The target is an AlpA-family transcriptional regulator from Rhodobacterales, or possibly one domain of it. The binding site is a largely hydrophobic face of its C-terminal helices, edged by charged residues and an N-terminal stretch.

Target sequence: MTALTNSTAIPAEPPKFSPAALVPNALLRTPDVCAVTGMARPTLYEAMAKGIFPRPIKLGEKSSAWGAAEVNMWCAYRLAGKTEDQLKTLVIELTEARKHCA

The starting design is a 69-residue minibinder with two helices: SRERLRRRAREEARAIVRLMIDQARRQAAESGEGSAEARARFARLLEAMERNEPRFERIILRVLEKEQQ

Predicted structure:
């Protein structure tokens, strides 16, 4: 009777792009990511633990962020109706791209 | 074949860029459609997203290749 039986923590509401997410070089902090993806903070952390959302990059001593392009690409996969397995594979590839990026 | 996957990855990358543009356009219209500054920032973002299309294509290709395994 509800979408809760799908076993994914991803909300049914389509992603919204914040002004910060529209900047191509932007680094998004947790509140921006939650707003763009439609995930509440606990849902976001659970998605990262399950490997269906990328982990943030460390910017320095006490700050972390995500690349806007990564978040936008994830949102686009969600809008296109990709499966959880496809999202997990995307997360792996996004994360690997960071490590070899010059 | 790899060529078919590359063609699909290119199509998906273009579709992603179009989805992002359409969503961003709707959001800009809702929040402040008359500002010349806001429109200029939006145009720069769209150009940057289009420049990133080859990066999206490469990542999508790797995803599709793993799906075939």
């Amino acid at each position: 009777m509800t979408a809760l039986t799908n076993s994914t923590a991803i909300p049914a509401e389509p992603p919204k792009f914040s002004p910060a997410a529209l900047v191509p070089n932007a680094l998004l902090r947790t509140p921006d990511v939650c707003a763009v993806t439609g995930m509440a903070r606990p849902t976001l952390y659970e998605a990262m633990a399950k490997g269906i959302f990328p982990r943030p990059i460390k910017l320095g001593e006490k700050s972390s962020a995500w690349g806007a392009a990564e978040v936008n690409m994830w949102c686009a996969y969600r809008l296109a109706g990709k499966t959880e397995d496809q999202l997990k594979t995307l997360v792996i590839e996004l994360t690997e791209a960071r490590k070899h990026c010059a | 074949s790899r060529e078919r996957l590359r063609r699909r990855a290119r199509e998906e990358a273009r579709a992603i860029v179009r989805l992002m543009i359409d969503q961003a356009r709707r959001q800009a219209a809702e929040s402040g459609e008359g500002s010349a500054e806001a429109r200029a920032r939006f145009a720069r973002l769209l150009e940057a997203m289009e420049r990133n299309e080859p990066r999206f294509e490469r990542i999508i290709l790797r995803v599709l290749e793993k799906e075939q395994q």

The binder's first helix lies against target Phe17, Ala76, Tyr77 and Leu79, and its second runs across target Met73, Thr89, Leu90, Glu93 and Leu94. All structures here are models, and every effect on binding is a computed estimate untested by experiment. Mutated residues always belong to the binder, and their contact partners to the target.

## Mutant 1

Glu30 to Ala, Ala48 to Ser and Lys66 to Arg are made together. Glu30 has no steady partner, Ala48 rests on target Pro24, and Lys66 lies against Thr89 and Glu93, forming a salt bridge with the latter. The mutant outperforms the starting design in silico and becomes the best design so far. Ser48 keeps Pro24, Arg66 keeps Thr89 and the salt bridge, and Ala30 stays free. Such similar contacts do not reveal which mutation helps.

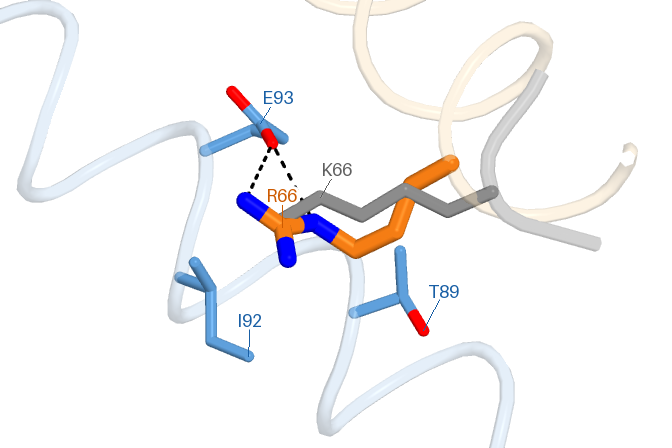
Lys66 to Arg beside target Thr89, Ile92 and Glu93, with the old side chain gray, the new one orange and target residues blue. Throughout, dashed lines are the polar contacts of just the one model drawn; a bond that most other predictions lack is treated as absent in the text.

## Mutant 2

Gln27 to Phe replaces a first-helix residue that touches target Lys16 and Phe17 and hydrogen-bonds to the Phe17 backbone. Predicted affinity falls, and Gln27 stays. Phe27 still meets Phe17 but cannot form that bond. The binder also shifts: its Met20 and Gln23 leave Phe17, while Met20 gains Met73 and its Phe42 gains Pro19 and Leu22. The bulky ring may fit poorly here.

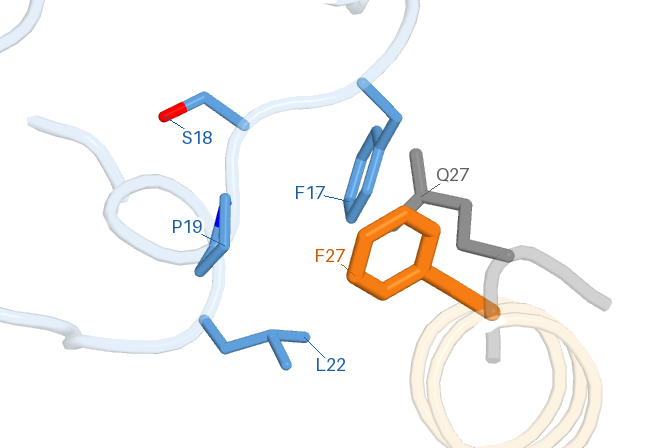
Gln27 to Phe near target Phe17, Ser18, Pro19 and Leu22, with the old binder laid onto the new pose.

## Mutant 3

Glu65 to Leu alters a second-helix residue without lasting target contact. The mutation is predicted to impair binding severely and is discarded. Leu65 finds no partner either, although binder Met20 and Phe42 rearrange much as in mutant 2. The contacts do not explain so large a loss.

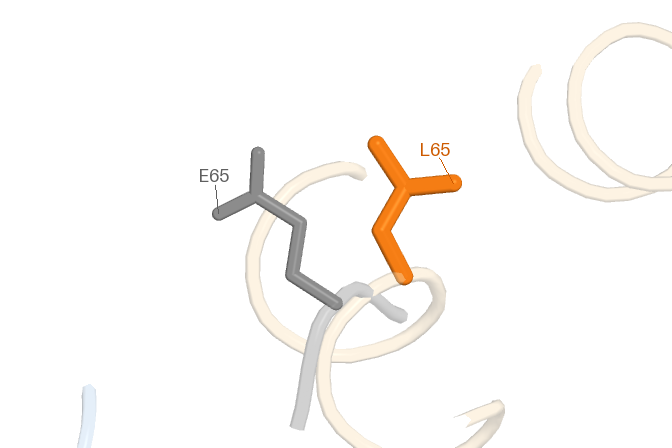
Glu65 to Leu, with no target residue close enough to be drawn.

## Mutant 4

This mutant combines Arg51 to Gln, Arg62 to Met and Glu67 to Ile. Arg62 forms a salt bridge with target Glu93, while Arg51 grazes Pro24 and Glu67 grazes Gln86. It is far inferior by the score and is set aside. No reliable bound arrangement emerges. Losing a positive charge beside Glu93 is a plausible cause, but the other mutations may contribute.

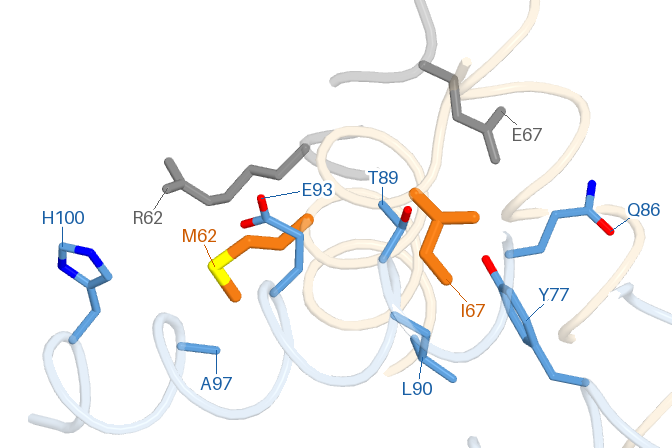
Arg62 to Met and Glu67 to Ile near target Gln86, Thr89 and Glu93, with the mutant laid onto the earlier design's pose.

## Mutant 5

Arg55 to Pro changes a second-helix residue that only brushes target Ala69 and Glu70. The mutation is predicted to destabilize the complex and is not kept. Pro55 makes no steady contact. Proline has little reach and lacks the backbone NH used in helical hydrogen bonding, either of which could account for the loss.

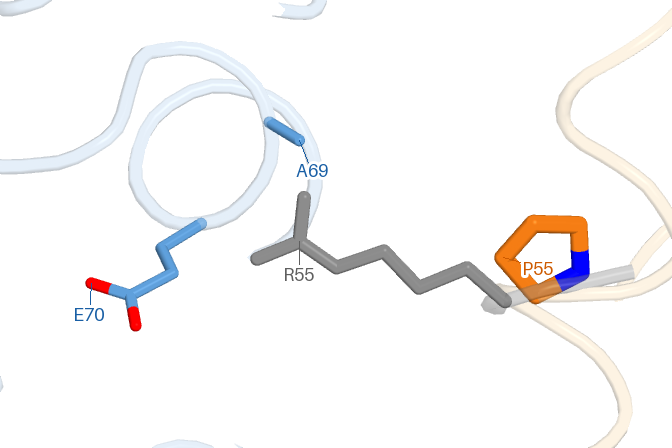
Arg55 to Pro beside target Ala69 and Glu70.

## Mutant 6

Arg55 to Trp alters the same residue, with its light contact to target Ala69 and Glu70. Predicted affinity rises, making this the best design so far. Trp55 settles against Ala69, Glu70, Met73 and Leu94, while binder Gln27 loses Lys16. The broad indole ring probably covers nonpolar surface that arginine leaves exposed.

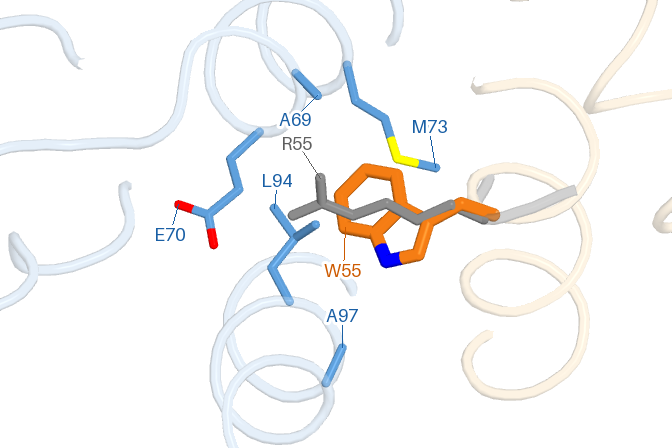
Arg55 to Trp among target Ala69, Glu70, Met73, Leu94 and Ala97.

## Mutant 7

Arg4 to Glu in the first helix accompanies Ala40 to Arg and Phe42 to Leu in the second. None of the old residues steadily touches the target. The mutant is superior by the score, and all three mutations are carried forward. The new residues also lack steady partners, so any benefit may be indirect, perhaps through the binder's own packing or charge distribution.

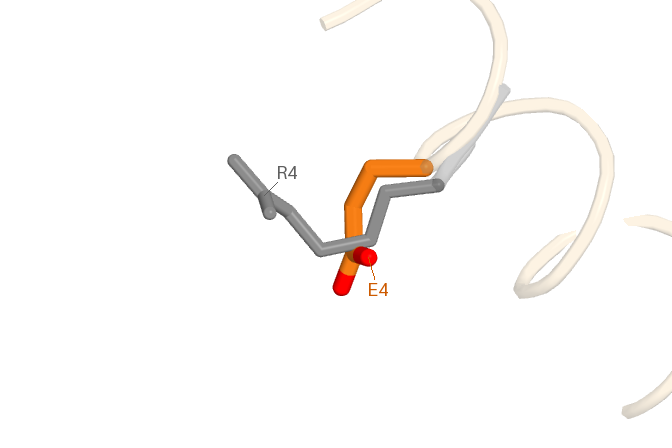
Arg4 to Glu, with no target residue within drawing range.

## Mutant 8

The mutations are Ser48 to Ala, Ile59 to Val and Glu67 to Leu. Ile59 sits against target Met73, Glu93 and Leu94, whereas Ser48 now only skims Val23 and Pro24, and Glu67 skims Gln86. This combination underperforms in silico and is dropped. Ala48 reaches Leu22, Leu67 reaches Thr89 and binder Trp55 picks up Met73, but Val59 loses Glu93. The shorter valine may fill its space less well, though its effect is not isolated.

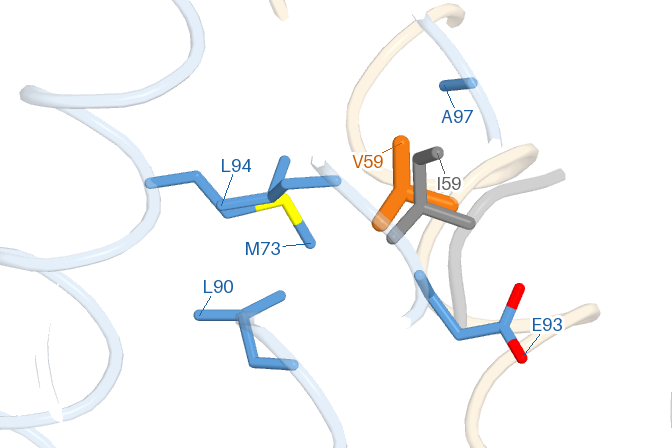
Ile59 to Val near target Met73, Leu90, Glu93 and Leu94.

## Mutant 9

Met49 to Gln and Arg51 to Glu are joined by Val63 to Ala. Met49 has no regular partner, Arg51 lightly touches target Pro24, and Val63 nestles among Thr89, Leu90 and Glu93. Predicted affinity falls sharply, so none is retained. Gln49 and Glu51 lie clear of the target, and Ala63 loses Leu90 and scarcely reaches the others. A gap in the packing at position 63 is the likeliest explanation.

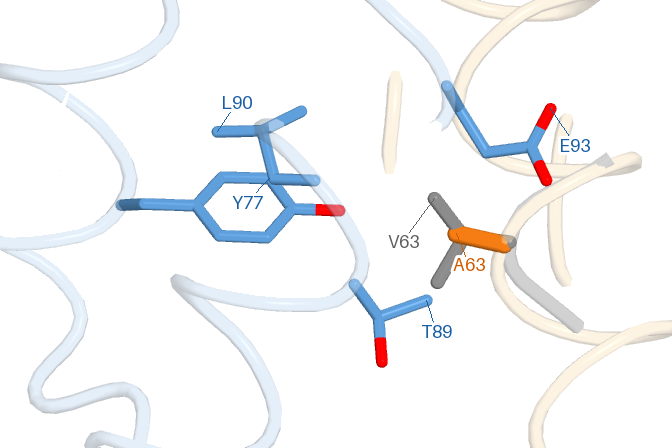
Val63 to Ala near target Tyr77, Thr89, Leu90 and Glu93.

## Mutant 10

Here Arg8 to Gln, Glu12 to Asp and Ile60 to Ala are combined. Arg8 has no steady contact, Glu12 forms a salt bridge with target Lys82, and Ile60 leans on Met73. The set is predicted to destabilize the complex greatly and is rejected. Gln8 stays free, the shorter Asp12 loses the bridge, and Ala60 only grazes Met73 and Tyr77. Binder Ile16 gains Met73, apparently without making up for the lost hydrophobic bulk and charge pairing.

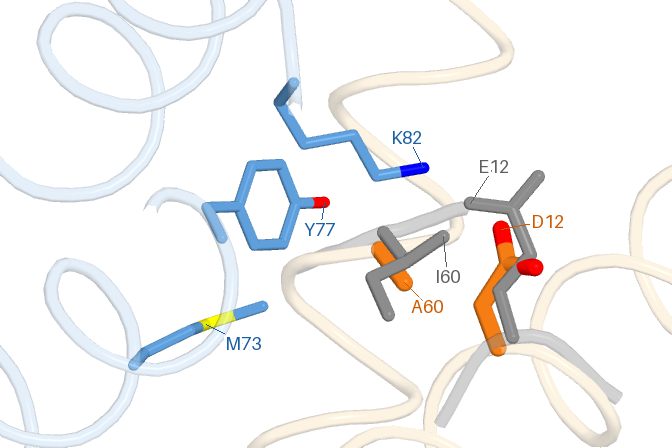
Ile60 to Ala and Glu12 to Asp with target Met73, Tyr77 and Lys82.

## Mutant 11

Gln27 to Phe is paired with Ile60 to Met and Val63 to Leu. Gln27 by now lacks a steady partner, Ile60 contacts target Met73, and Val63 contacts Thr89, Leu90 and Glu93. The mutant underperforms by a wide margin in silico and is not adopted. Met60 and Leu63 keep those partners, and Phe27 meets Phe17, Ser18 and Pro19. Elsewhere, binder Ile16 trades Tyr77 for Met73 and Leu19 gains Ala76, while Glu12 loses its Lys82 bridge and Arg66 loses Ile92. The reshaped side chains may disturb the fit of both helices.

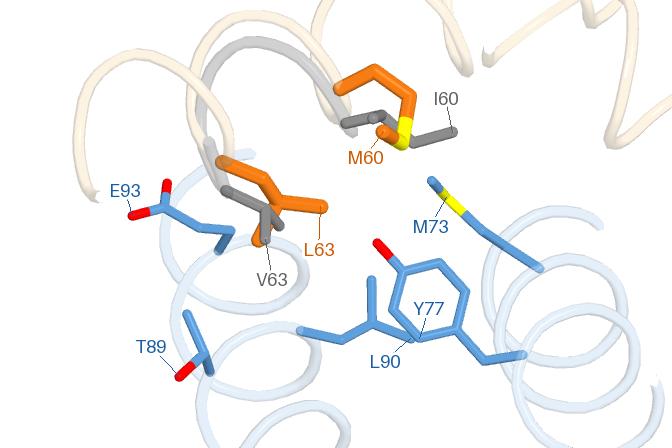
Val63 to Leu and Ile60 to Met against target Met73, Tyr77, Thr89, Leu90 and Glu93.

## Mutant 12

Gln27 to Phe is now made alone, in a background where the glutamine has no persistent contact. It is predicted to impair binding, and the best design so far is unchanged. Phe27 touches target Phe17 and Leu22, so added hydrophobic contact does not guarantee a gain. With no steady hydrogen bond to lose, the contacts leave this decline unexplained. The smaller loss than in mutant 11 suggests that Met60, Leu63 or both carry a further cost.

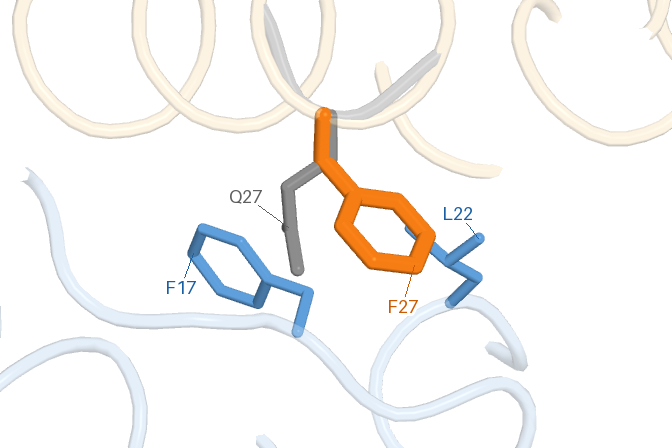
Gln27 to Phe beside target Phe17 and Leu22, with the old binder laid onto the new pose.

## Mutant 13

This mutant carries Ala30 to Arg, Arg51 to Gln and Ile59 to Leu. Ala30 is free of the target, Arg51 brushes Pro24, and Ile59 lies on Met73, Glu93 and Leu94. It is inferior by the score and goes no further. Arg30 and Gln51 make no steady contact, while Leu59 keeps the old partners and adds Leu90. Isoleucine's shape may suit the site better, but the loss cannot be assigned to one mutation.

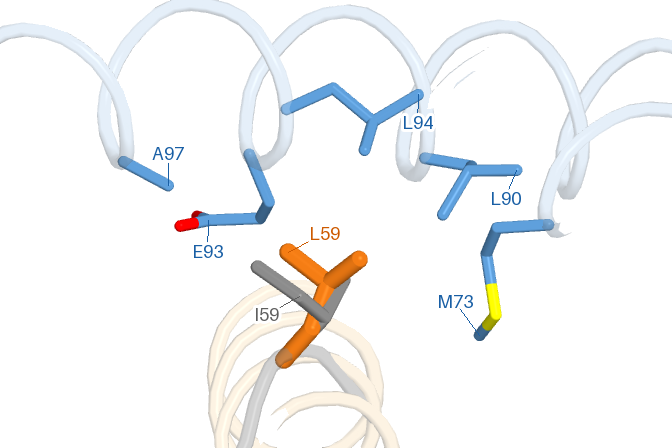
Ile59 to Leu among target Met73, Leu90, Glu93 and Leu94.

## Mutant 14

Glu12 to Gln, Asn52 to Asp and Phe56 to Met are introduced together. Glu12 pairs with target Lys82, Asn52 grazes Ala69, and Phe56 rests on Met73. Predicted affinity is essentially unchanged, and the best design so far is retained. Gln12 only skims Lys82, Asp52 still grazes Ala69, and Met56 keeps Met73, which binder Trp55 also picks up. Unless opposing effects cancel, the Lys82 bridge seems dispensable and methionine can stand in for the ring, which would point to Ala60 in mutant 10.

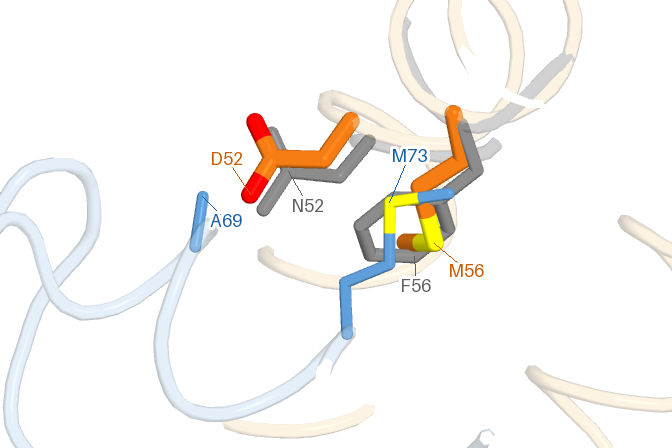
Phe56 to Met and Asn52 to Asp near target Ala69 and Met73.

## Mutant 15

The mutations are Phe56 to Asp, Val63 to Lys and Arg66 to Tyr. Phe56 covers target Met73, Val63 meets Thr89, Leu90 and Glu93, and Arg66 lies along Thr89 and Ile92 while bridging to Glu93. Binding is predicted to be heavily impaired, and the mutant is discarded. The model yields no dependable placement of the binder. Putting charges into hydrophobic positions while removing a salt bridge probably undermines the second helix's fit.

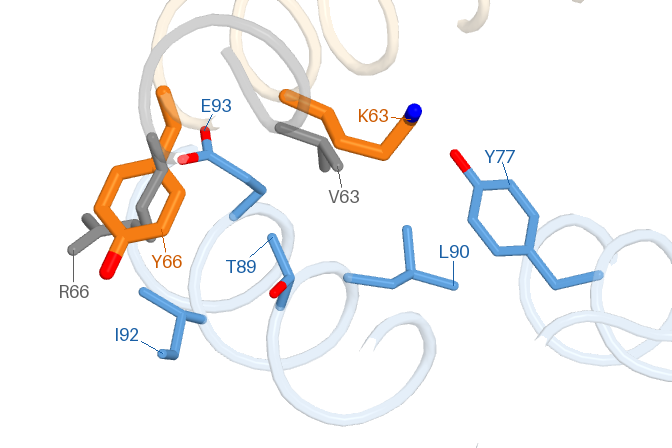
Val63 to Lys and Arg66 to Tyr near target Thr89, Leu90, Ile92 and Glu93.

## Mutant 16

Ile16 to Thr comes with Gln27 to Arg and Ser48 to Ala. Ile16 sits on target Ala76 and Tyr77, Gln27 has no steady partner, and Ser48 skims Val23 and Pro24. The combination is predicted to destabilize the complex and is not kept. Thr16 loses Tyr77 and hardly reaches Ala76, Arg27 brushes Phe17 and Val36, and Ala48 rests on Pro24. The smaller, more polar threonine is a likely contributor.

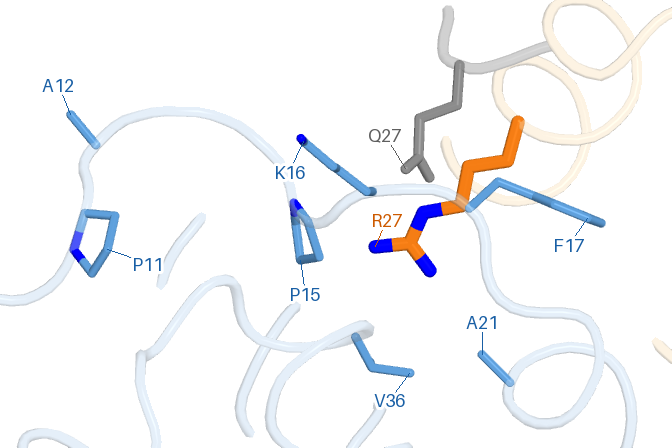
Gln27 to Arg near target Pro15, Lys16, Phe17 and Val36.

## The resulting design

The best design overall is mutant 7: SREELRRRAREEARAIVRLMIDQARRQAAASGEGSAEARRRLARLLESMERNEPWFERIILRVLEREQQ

It carries Arg4 to Glu, Glu30 to Ala, Ala40 to Arg, Phe42 to Leu, Ala48 to Ser, Arg55 to Trp and Lys66 to Arg. It far outperforms the start in silico, and its interface is modeled with confidence.

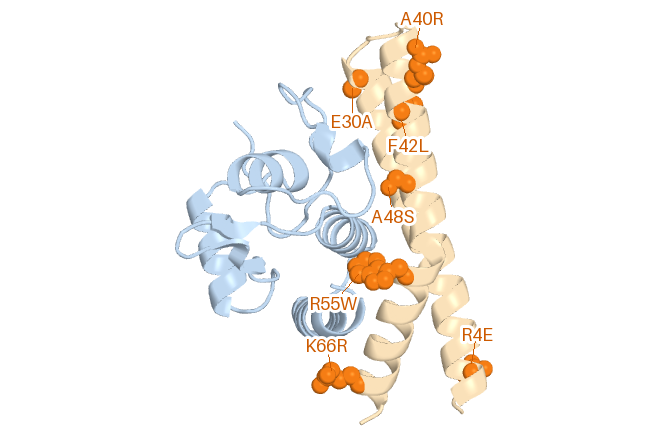
The final complex, with the target pale blue, the binder pale orange and side chains that differ from the start as orange spheres.

The predictions favor a close hydrophobic fit along the binder's second helix. Trp55, against target Ala69, Glu70 and Leu94, is the only gain traced to a single mutation. Position 56 appears to accept Phe or Met over target Met73, while the branched Ile59, Ile60 and Val63 suit the surface from Met73 to Leu94. Binder Arg62 and Arg66 supply positive charge beside target Glu93. In the first helix, Ile16, Leu19 and Met20 provide nonpolar cover around target Ala76, and the Glu12 bridge to target Lys82 seems less important.

The predictions disfavor Pro55, Phe27 and Leu65 in the binder individually. Evidence from combined mutations also argues against shrinking or reshaping positions 59, 60 and 63, placing polar or charged residues at 16, 56 or 63, and removing the arginines beside target Glu93.